# A nanobody against a Curtissbacteria DUF4258 protein

The starting design was a 113-residue nanobody, modelled with its CDR1 and CDR2 loops making most of the contact with a DUF4258 domain-containing protein from Candidatus Curtissbacteria. All structures and binding outcomes here were computed, not measured.

Target: MKIVYTKHAKEMLLFRKITKHQVENTIKNPENKSSGRKGKSILFKDFGNNLLKVVISQENSTIFVITEHWIAKKRVKK

Starting nanobody: EVQLVESGGGVVQPGGSLRLSCVASRIGYILIWMAWYRQTPGNQRDWLATIALGGDTKYADSVKGRFTVSRDNAKNTVYLQMNSLRPEDTALYYCRDLVNGYWGQGTLVTVSS

The two are predicted to dock like this:
């Protein structure tokens, strides 16, 4: 298995402060999914205060990371 | 595009065991997030278990402690180990690719004396 990041995905790792470990953990052990456009799949994992959304596609034993971003989670404090 | 192929079904006595296998028809296709389901006539497919590429698993309450989902990454294969089988486990068993939505054709398990 090979995981390849698009140019856009690499730029968003830096800009959004997301590590490759967080992306690959989401791919390897996802917690939820949603429907993507044809050929793409959307995976989610909860990292505590933030949910990571990762968009992938798969071609020829290669998983392409198309983009990723945090979904902010707010917690009500007493 | 991609076909999932289940195998290992058959006839077994109550209390017996079977191991089902699931492979993809396309060499190199990665089984990222896989599930097992079963179906009895006239009913919807029931979810049994999931397994992720990284090894995380989940089980339906009805099969916890009797069924174990596993994978062998070297063989690119997902398994369902079924122990302590009961007549109510008689069903058509399917694997499913949760990421891309593919289904297999199923393998029949019959638990009968």
């Amino acid at each position: 298995m090979k995981i390849v990041y698009t140019k856009h995905a690499k730029e968003m790792l830096l800009f959004r402060k997301i590590t490759k470990h967080q992306v690959e953990n989401t791919i390897k052990n996802p917690e939820n999914k949603s429907s993507g456009r044809k050929g793409k799949s959307i995976l989610f994992k909860d990292f505590g205060n933030n949910l990571l959304k990762v968009v992938i596609s798969q071609e020829n034993s290669t998983i392409f990371v198309i983009t990723e971003h945090w979904i902010a989670k707010k917690r009500v404090k007493k | 595009e991609v076909q999932l192929v289940e195998s290992g079904g058959g006839v077994v006595q109550p209390g017996g065991s079977l191991r089902l296998s699931c492979v993809a028809s396309r060499i190199g296709y990665i089984l990222i997030w896989m599930a097992w389901y079963r179906q009895t006539p006239g009913n919807q497919r029931d979810w049994l278990a999931t397994i992720a590429l990284g090894g995380d698993t989940k089980y339906a309450d009805s099969v916890k402690g009797r069924f174990t989902v596993s994978r062998d990454n070297a063989k690119n294969t997902v398994y369902l180990q079924m122990n302590s089988l009961r007549p109510e486990d008689t069903a058509l068993y399917y694997c499913r690719d949760l990421v891309n939505g593919y289904w297999g054709q199923g393998t029949l398990v019959t638990v009968s004396s």

Numbering runs sequentially along each chain, without an antibody scheme. In CDR1, Ile30 lay against target Met1, Gln58, Ser61 and Ile63, while Trp33 covered target Pro30 through Lys33. CDR2 hydrogen-bonded through its backbone to target Lys28 and Asn29, where a helix gives way to a loop. In CDR3, the backbone of Val99 bonded to target Ser41.

Each variant was built on the baseline, the best design up to that point, and compared with it.

## CDR1 and its neighbouring loops

I30T with I32V: a far worse binder, by prediction. Both binder isoleucines had touched target Ile63, and the variant could not be placed with confidence. The smaller side chains may have left that hydrophobic patch poorly covered.

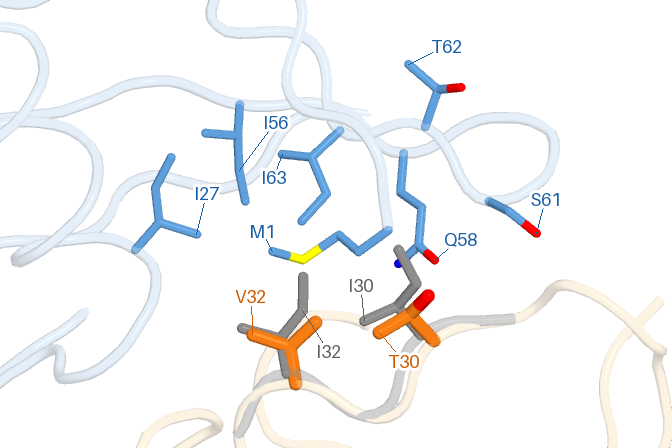
I30T and I32V overlaid on the baseline pose near target Met1, Gln58 and Ile63, with old side chains gray, new ones orange and target residues blue. These views use one predicted model apiece and draw its polar contacts as dashes; the text goes by what most predictions agree on, which may be fewer bonds.

What happened to predicted binding with W33M and G55Y was that it fell steeply, leaving no reliable pose. Methionine lacks the broad ring that lay across target Pro30 to Lys33, and tyrosine added bulk where the binder's glycine had bonded to target Asn29. Either could have been responsible.

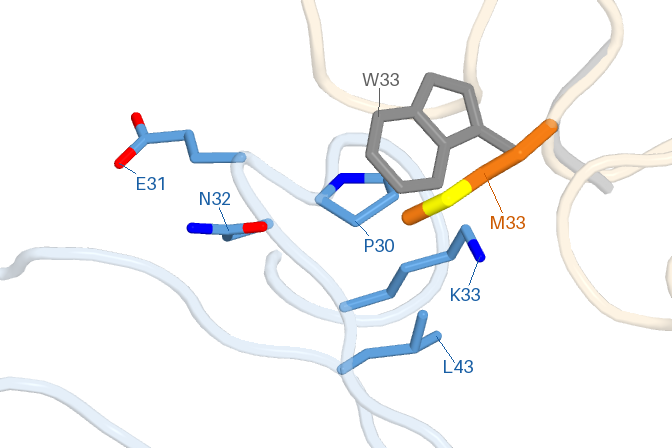
W33M overlaid on the baseline pose, with target Pro30 through Lys33.

As for Y29L with G54L, the binder ended up binding far worse in the model, with no dependable placement. Binder Tyr29 had rested on target Gln58, and Gly54 had made a main-chain bond with target Lys28. Leucine may have crowded that close approach, though the lost ring could also have mattered.

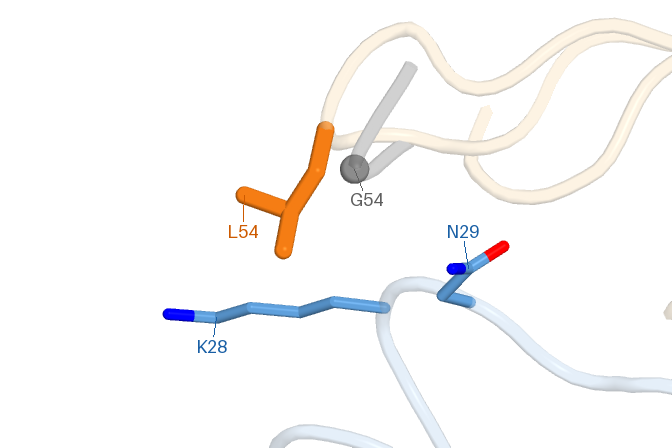
G54L beside target Lys28 and Asn29.

When I32M and G54P were introduced, we saw much looser predicted binding and no convincing pose. Methionine changed the shape offered to target Ile63. Proline restricts the backbone and has no amide hydrogen, so it may have disrupted the bond to target Lys28.

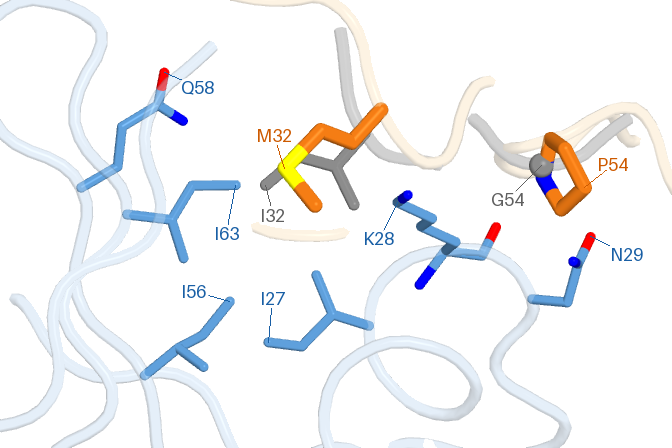
I32M and G54P overlaid on the baseline pose, with target Lys28, Asn29 and Ile63.

L53S with N100L: a much poorer predicted binder, whose position was uncertain. Binder Leu53 had nestled against target Met1 and Lys28, whereas Asn100 only grazed target Ser41 and Gln58. Losing the leucine's nonpolar surface seemed the likelier cause, but was not tested alone.

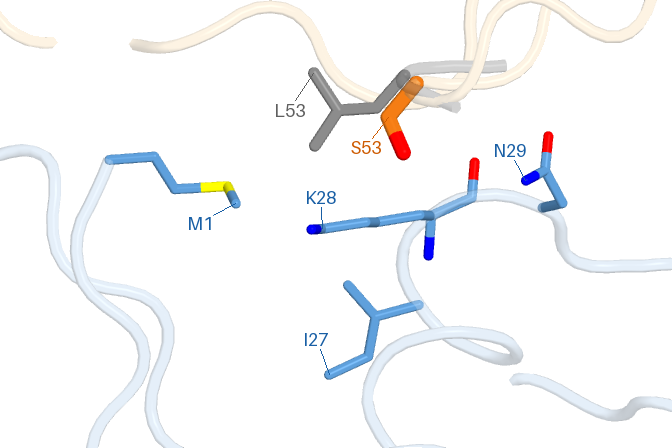
L53S overlaid on the baseline pose near target Met1 and Lys28.

With Y29R and A52L, predicted binding dropped sharply and no trustworthy pose emerged. Arginine put a flexible, charged chain where a ring had met target Gln58. Binder Ala52 had just brushed target Lys28 through Pro30, and leucine may have been too large there.

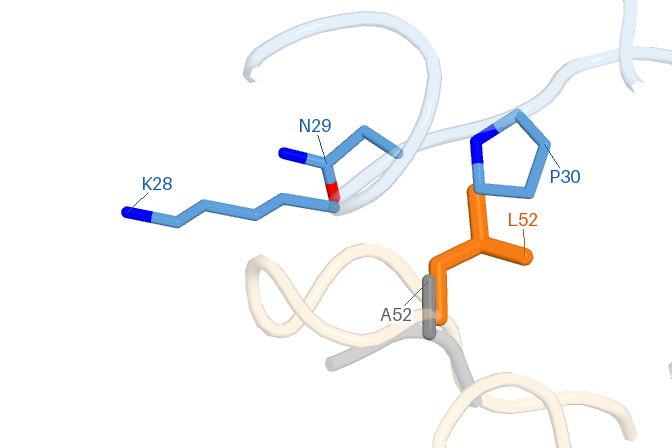
A52L overlaid on the baseline pose, with target Lys28 through Pro30.

As for I32Y with L98Q, the binder was predicted to bind far worse and could not be reliably positioned. A bulky phenol may have fitted poorly against target Ile63, and glutamine made the binder's slight contact with target Lys33 more polar. Their effects could not be separated.

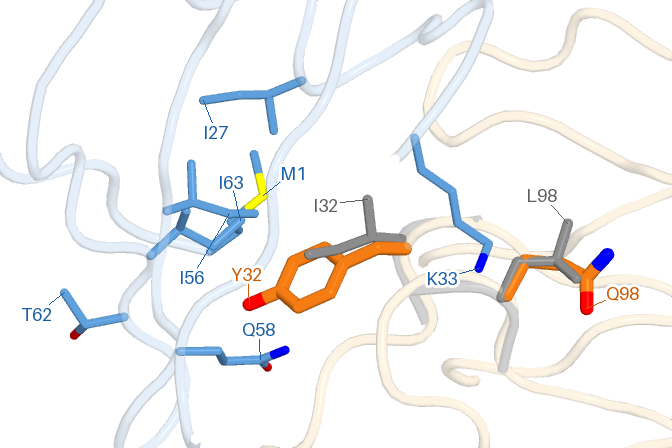
I32Y and L98Q overlaid on the baseline pose, with target Lys33 and Ile63.

## CDR2 at the end of the target helix

Introducing A52E and D56S gave much looser computed binding, again without a credible pose. Glutamate may have been awkward to bury beside target Pro30, while serine shortened the binder side chain that had leaned on target Asn29.

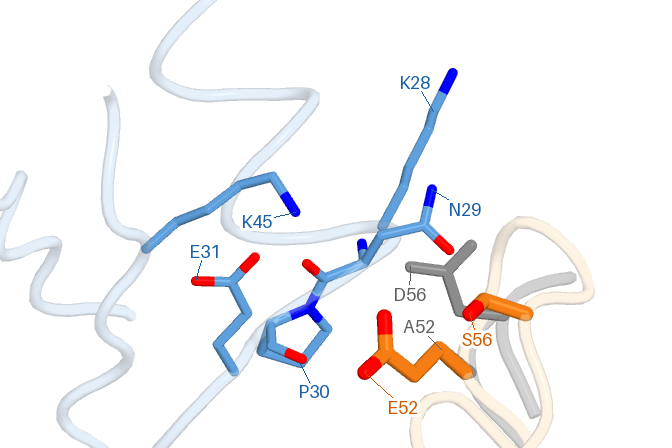
A52E and D56S overlaid on the baseline pose, with target Lys28 through Glu31.

G54Q: a far weaker binder in the prediction, with no secure placement. This replacement isolated binder Gly54, whose main chain had bonded to that of target Lys28. Together with the leucine and proline variants, it suggested that this turn needs glycine's small size or backbone freedom.

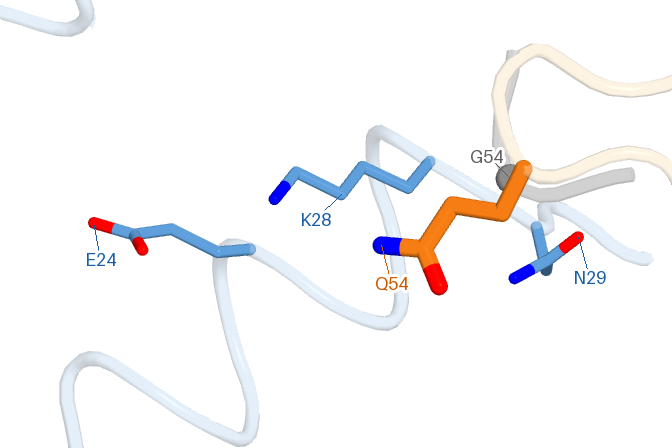
G54Q overlaid on the baseline pose near target Lys28 and Asn29.

What happened to predicted binding with D56E and N100P was that it went up. Binder Glu56 kept the aspartate's contacts with target Asn29, and Pro100 merely grazed target Ser41, so the replaced side chains explained little.

Elsewhere, binder Gly28 now bonded main chain to main chain with target Ser61, and the backbone of Leu98 bonded to target Lys33. Against that, binder Arg96 came close to the similarly charged Lys33, Ile30 stopped packing on target Gln58, and Gly55 lost its bond to target Asn29. The loops may have settled more favourably overall, though neither replacement could be credited alone. Both were carried into the new baseline.

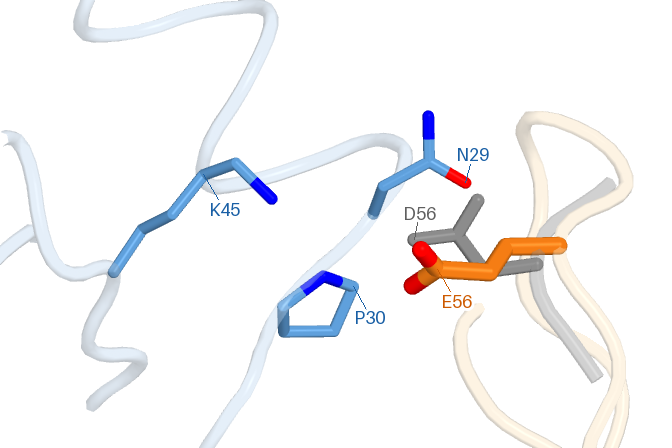
D56E with target Asn29, Pro30 and Lys45.

## The target strand at Glu31 to Lys33 and its surroundings

As for W33F, the binder ended up with worse predicted binding. Phenylalanine kept target Pro30 and Lys33 but no longer reached Glu31 and Asn32. Binder Arg96 was no longer close to target Lys33, but that relief apparently did not make up for the smaller ring.

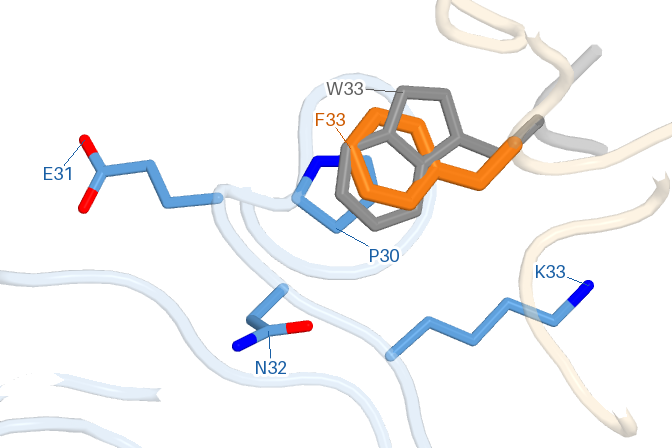
W33F against target Pro30 through Lys33.

With W33Y introduced, we saw far looser modelled binding. Tyrosine likewise touched only target Pro30 and Lys33, again suggesting that the full breadth of the indole mattered. The contacts did not explain why it fared worse than phenylalanine.

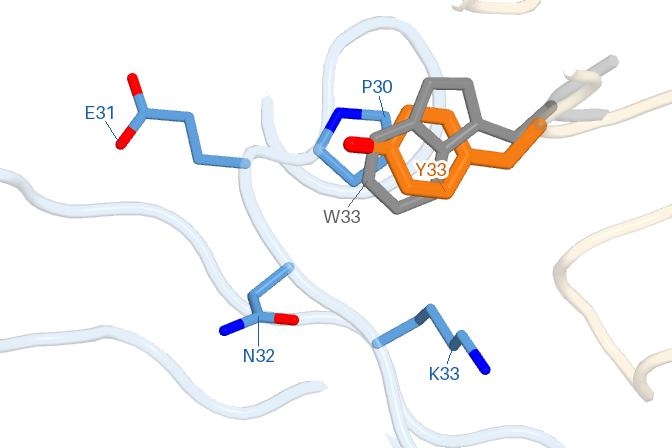
W33Y against target Pro30 through Lys33.

P100L: essentially no change in predicted binding. Leucine, like proline, only skimmed target Ser41. Binder Leu98 and Val99 lost packing on target Lys33 and Ser41 respectively, while Arg96 was no longer near Lys33. These shifts may have offset one another, and proline stayed in the baseline.

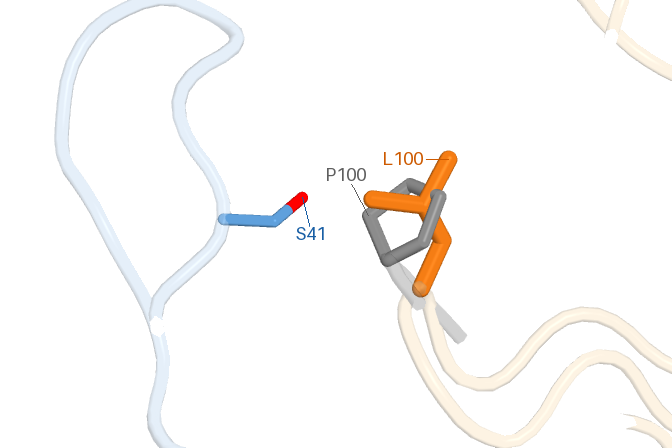
P100L beside target Ser41.

## CDR2 and CDR3 along target Lys28 to Lys33

With E56S and L98E, predicted binding went down. Binder Ser56 kept the backbone bond to target Asn29 and traded packing for a side-chain hydrogen bond. Binder Glu98 formed a salt bridge with target Lys33 but lost the backbone bond to it. The new polar contacts, which must compete with water, perhaps could not repay those losses.

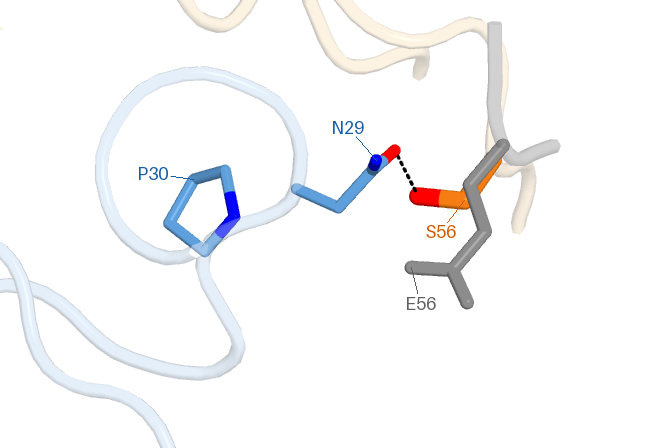
E56S with target Asn29 and Pro30.

As for A52T, the binder ended up binding better in the model. By this stage binder Ala52 rested against target Asn29. Threonine kept that contact, extended it to target Pro30, and hydrogen-bonded to Asn29 and the backbone of Lys28. A compact side chain with both a hydroxyl and a methyl seemed to suit this partly polar site. Although binder Glu56 lost its backbone bond to target Asn29 and Val99 its packing on target Ser41, this variant became the baseline.

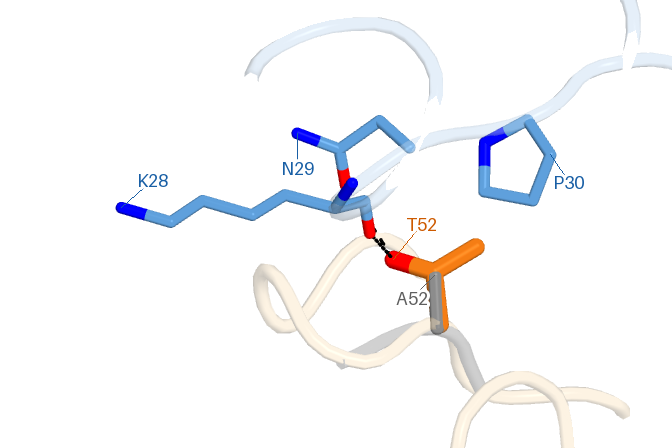
A52T with target Lys28 through Pro30.

Introducing L98F gave looser predicted binding. The ring still lay on target Lys33, but the backbone bond disappeared, as it had with glutamate. Binder Val99 also lost target Lys33, Ile30 lost target Thr62, and Gly28 no longer bonded to the main chain of target Ser61, though it kept a bond to that residue. The added bulk may have shifted the binder's seating.

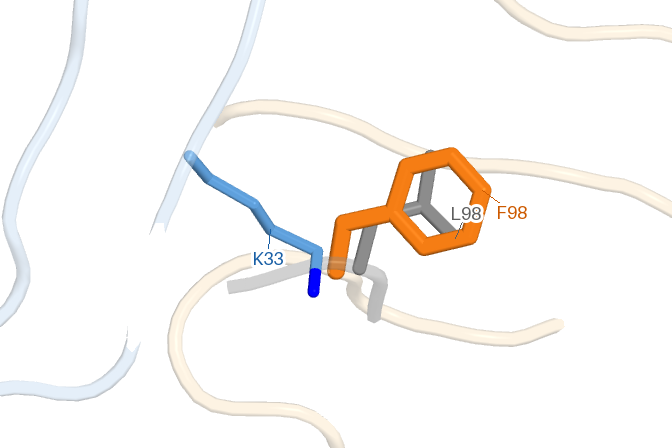
L98F beside target Lys33.

L53Q: a far worse predicted binder. Glutamine preserved the packing and main-chain bond with target Lys28 and also touched Met1, while binder Ile30 regained packing on target Gln58. Binder Gly28, Ile30 and Val99 otherwise changed as they had with L98F. The contacts did not account for so large a fall, but both this and the serine variant were consistent with a preference for a nonpolar side chain.

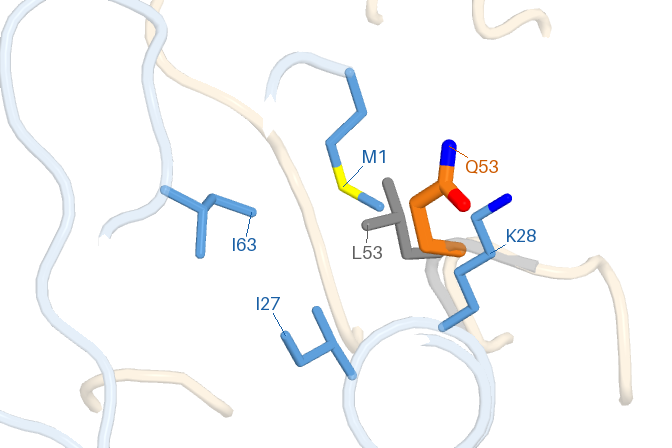
L53Q with target Met1, Ile27, Lys28 and Ile63.

## The whole interface

The best design carried A52T, D56E and N100P. It was predicted to bind far better than the start, although its modelled interface was only moderately confident.

Final nanobody: EVQLVESGGGVVQPGGSLRLSCVASRIGYILIWMAWYRQTPGNQRDWLATITLGGETKYADSVKGRFTVSRDNAKNTVYLQMNSLRPEDTALYYCRDLVPGYWGQGTLVTVSS

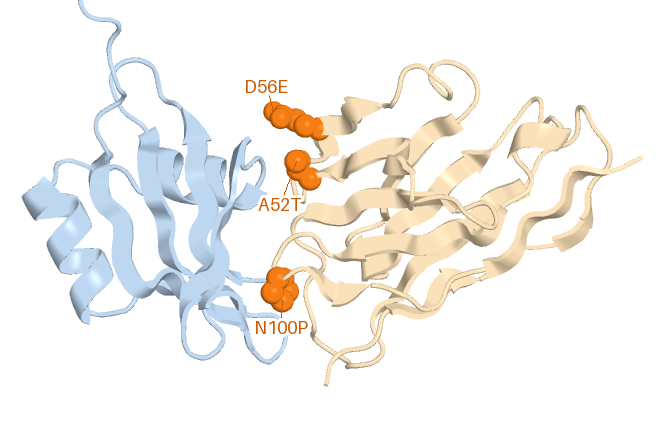
The final complex, with the target pale blue, the binder pale orange and side chains differing from the start as orange spheres.

The predictions favoured a close CDR2 fit against target Lys28 through Pro30: a small hydrogen-bonding threonine at binder position 52, a nonpolar leucine at 53 and glycine at 54. They also favoured binder Trp33 spanning target Pro30 through Lys33, and Leu98 with its backbone bond to Lys33. Binder Ile30 and Ile32 covered target Ile63, Tyr29 met Gln58 and Glu56 met Asn29, though these positions were only changed in pairs. Binder position 100 accepted proline or leucine.

The predictions argued against smaller rings at binder position 33, a side chain at 54, polar residues at 53 and an aromatic at 98. Large residues at 52 and a charge at 98 were also disfavoured, on the weaker evidence of paired replacements.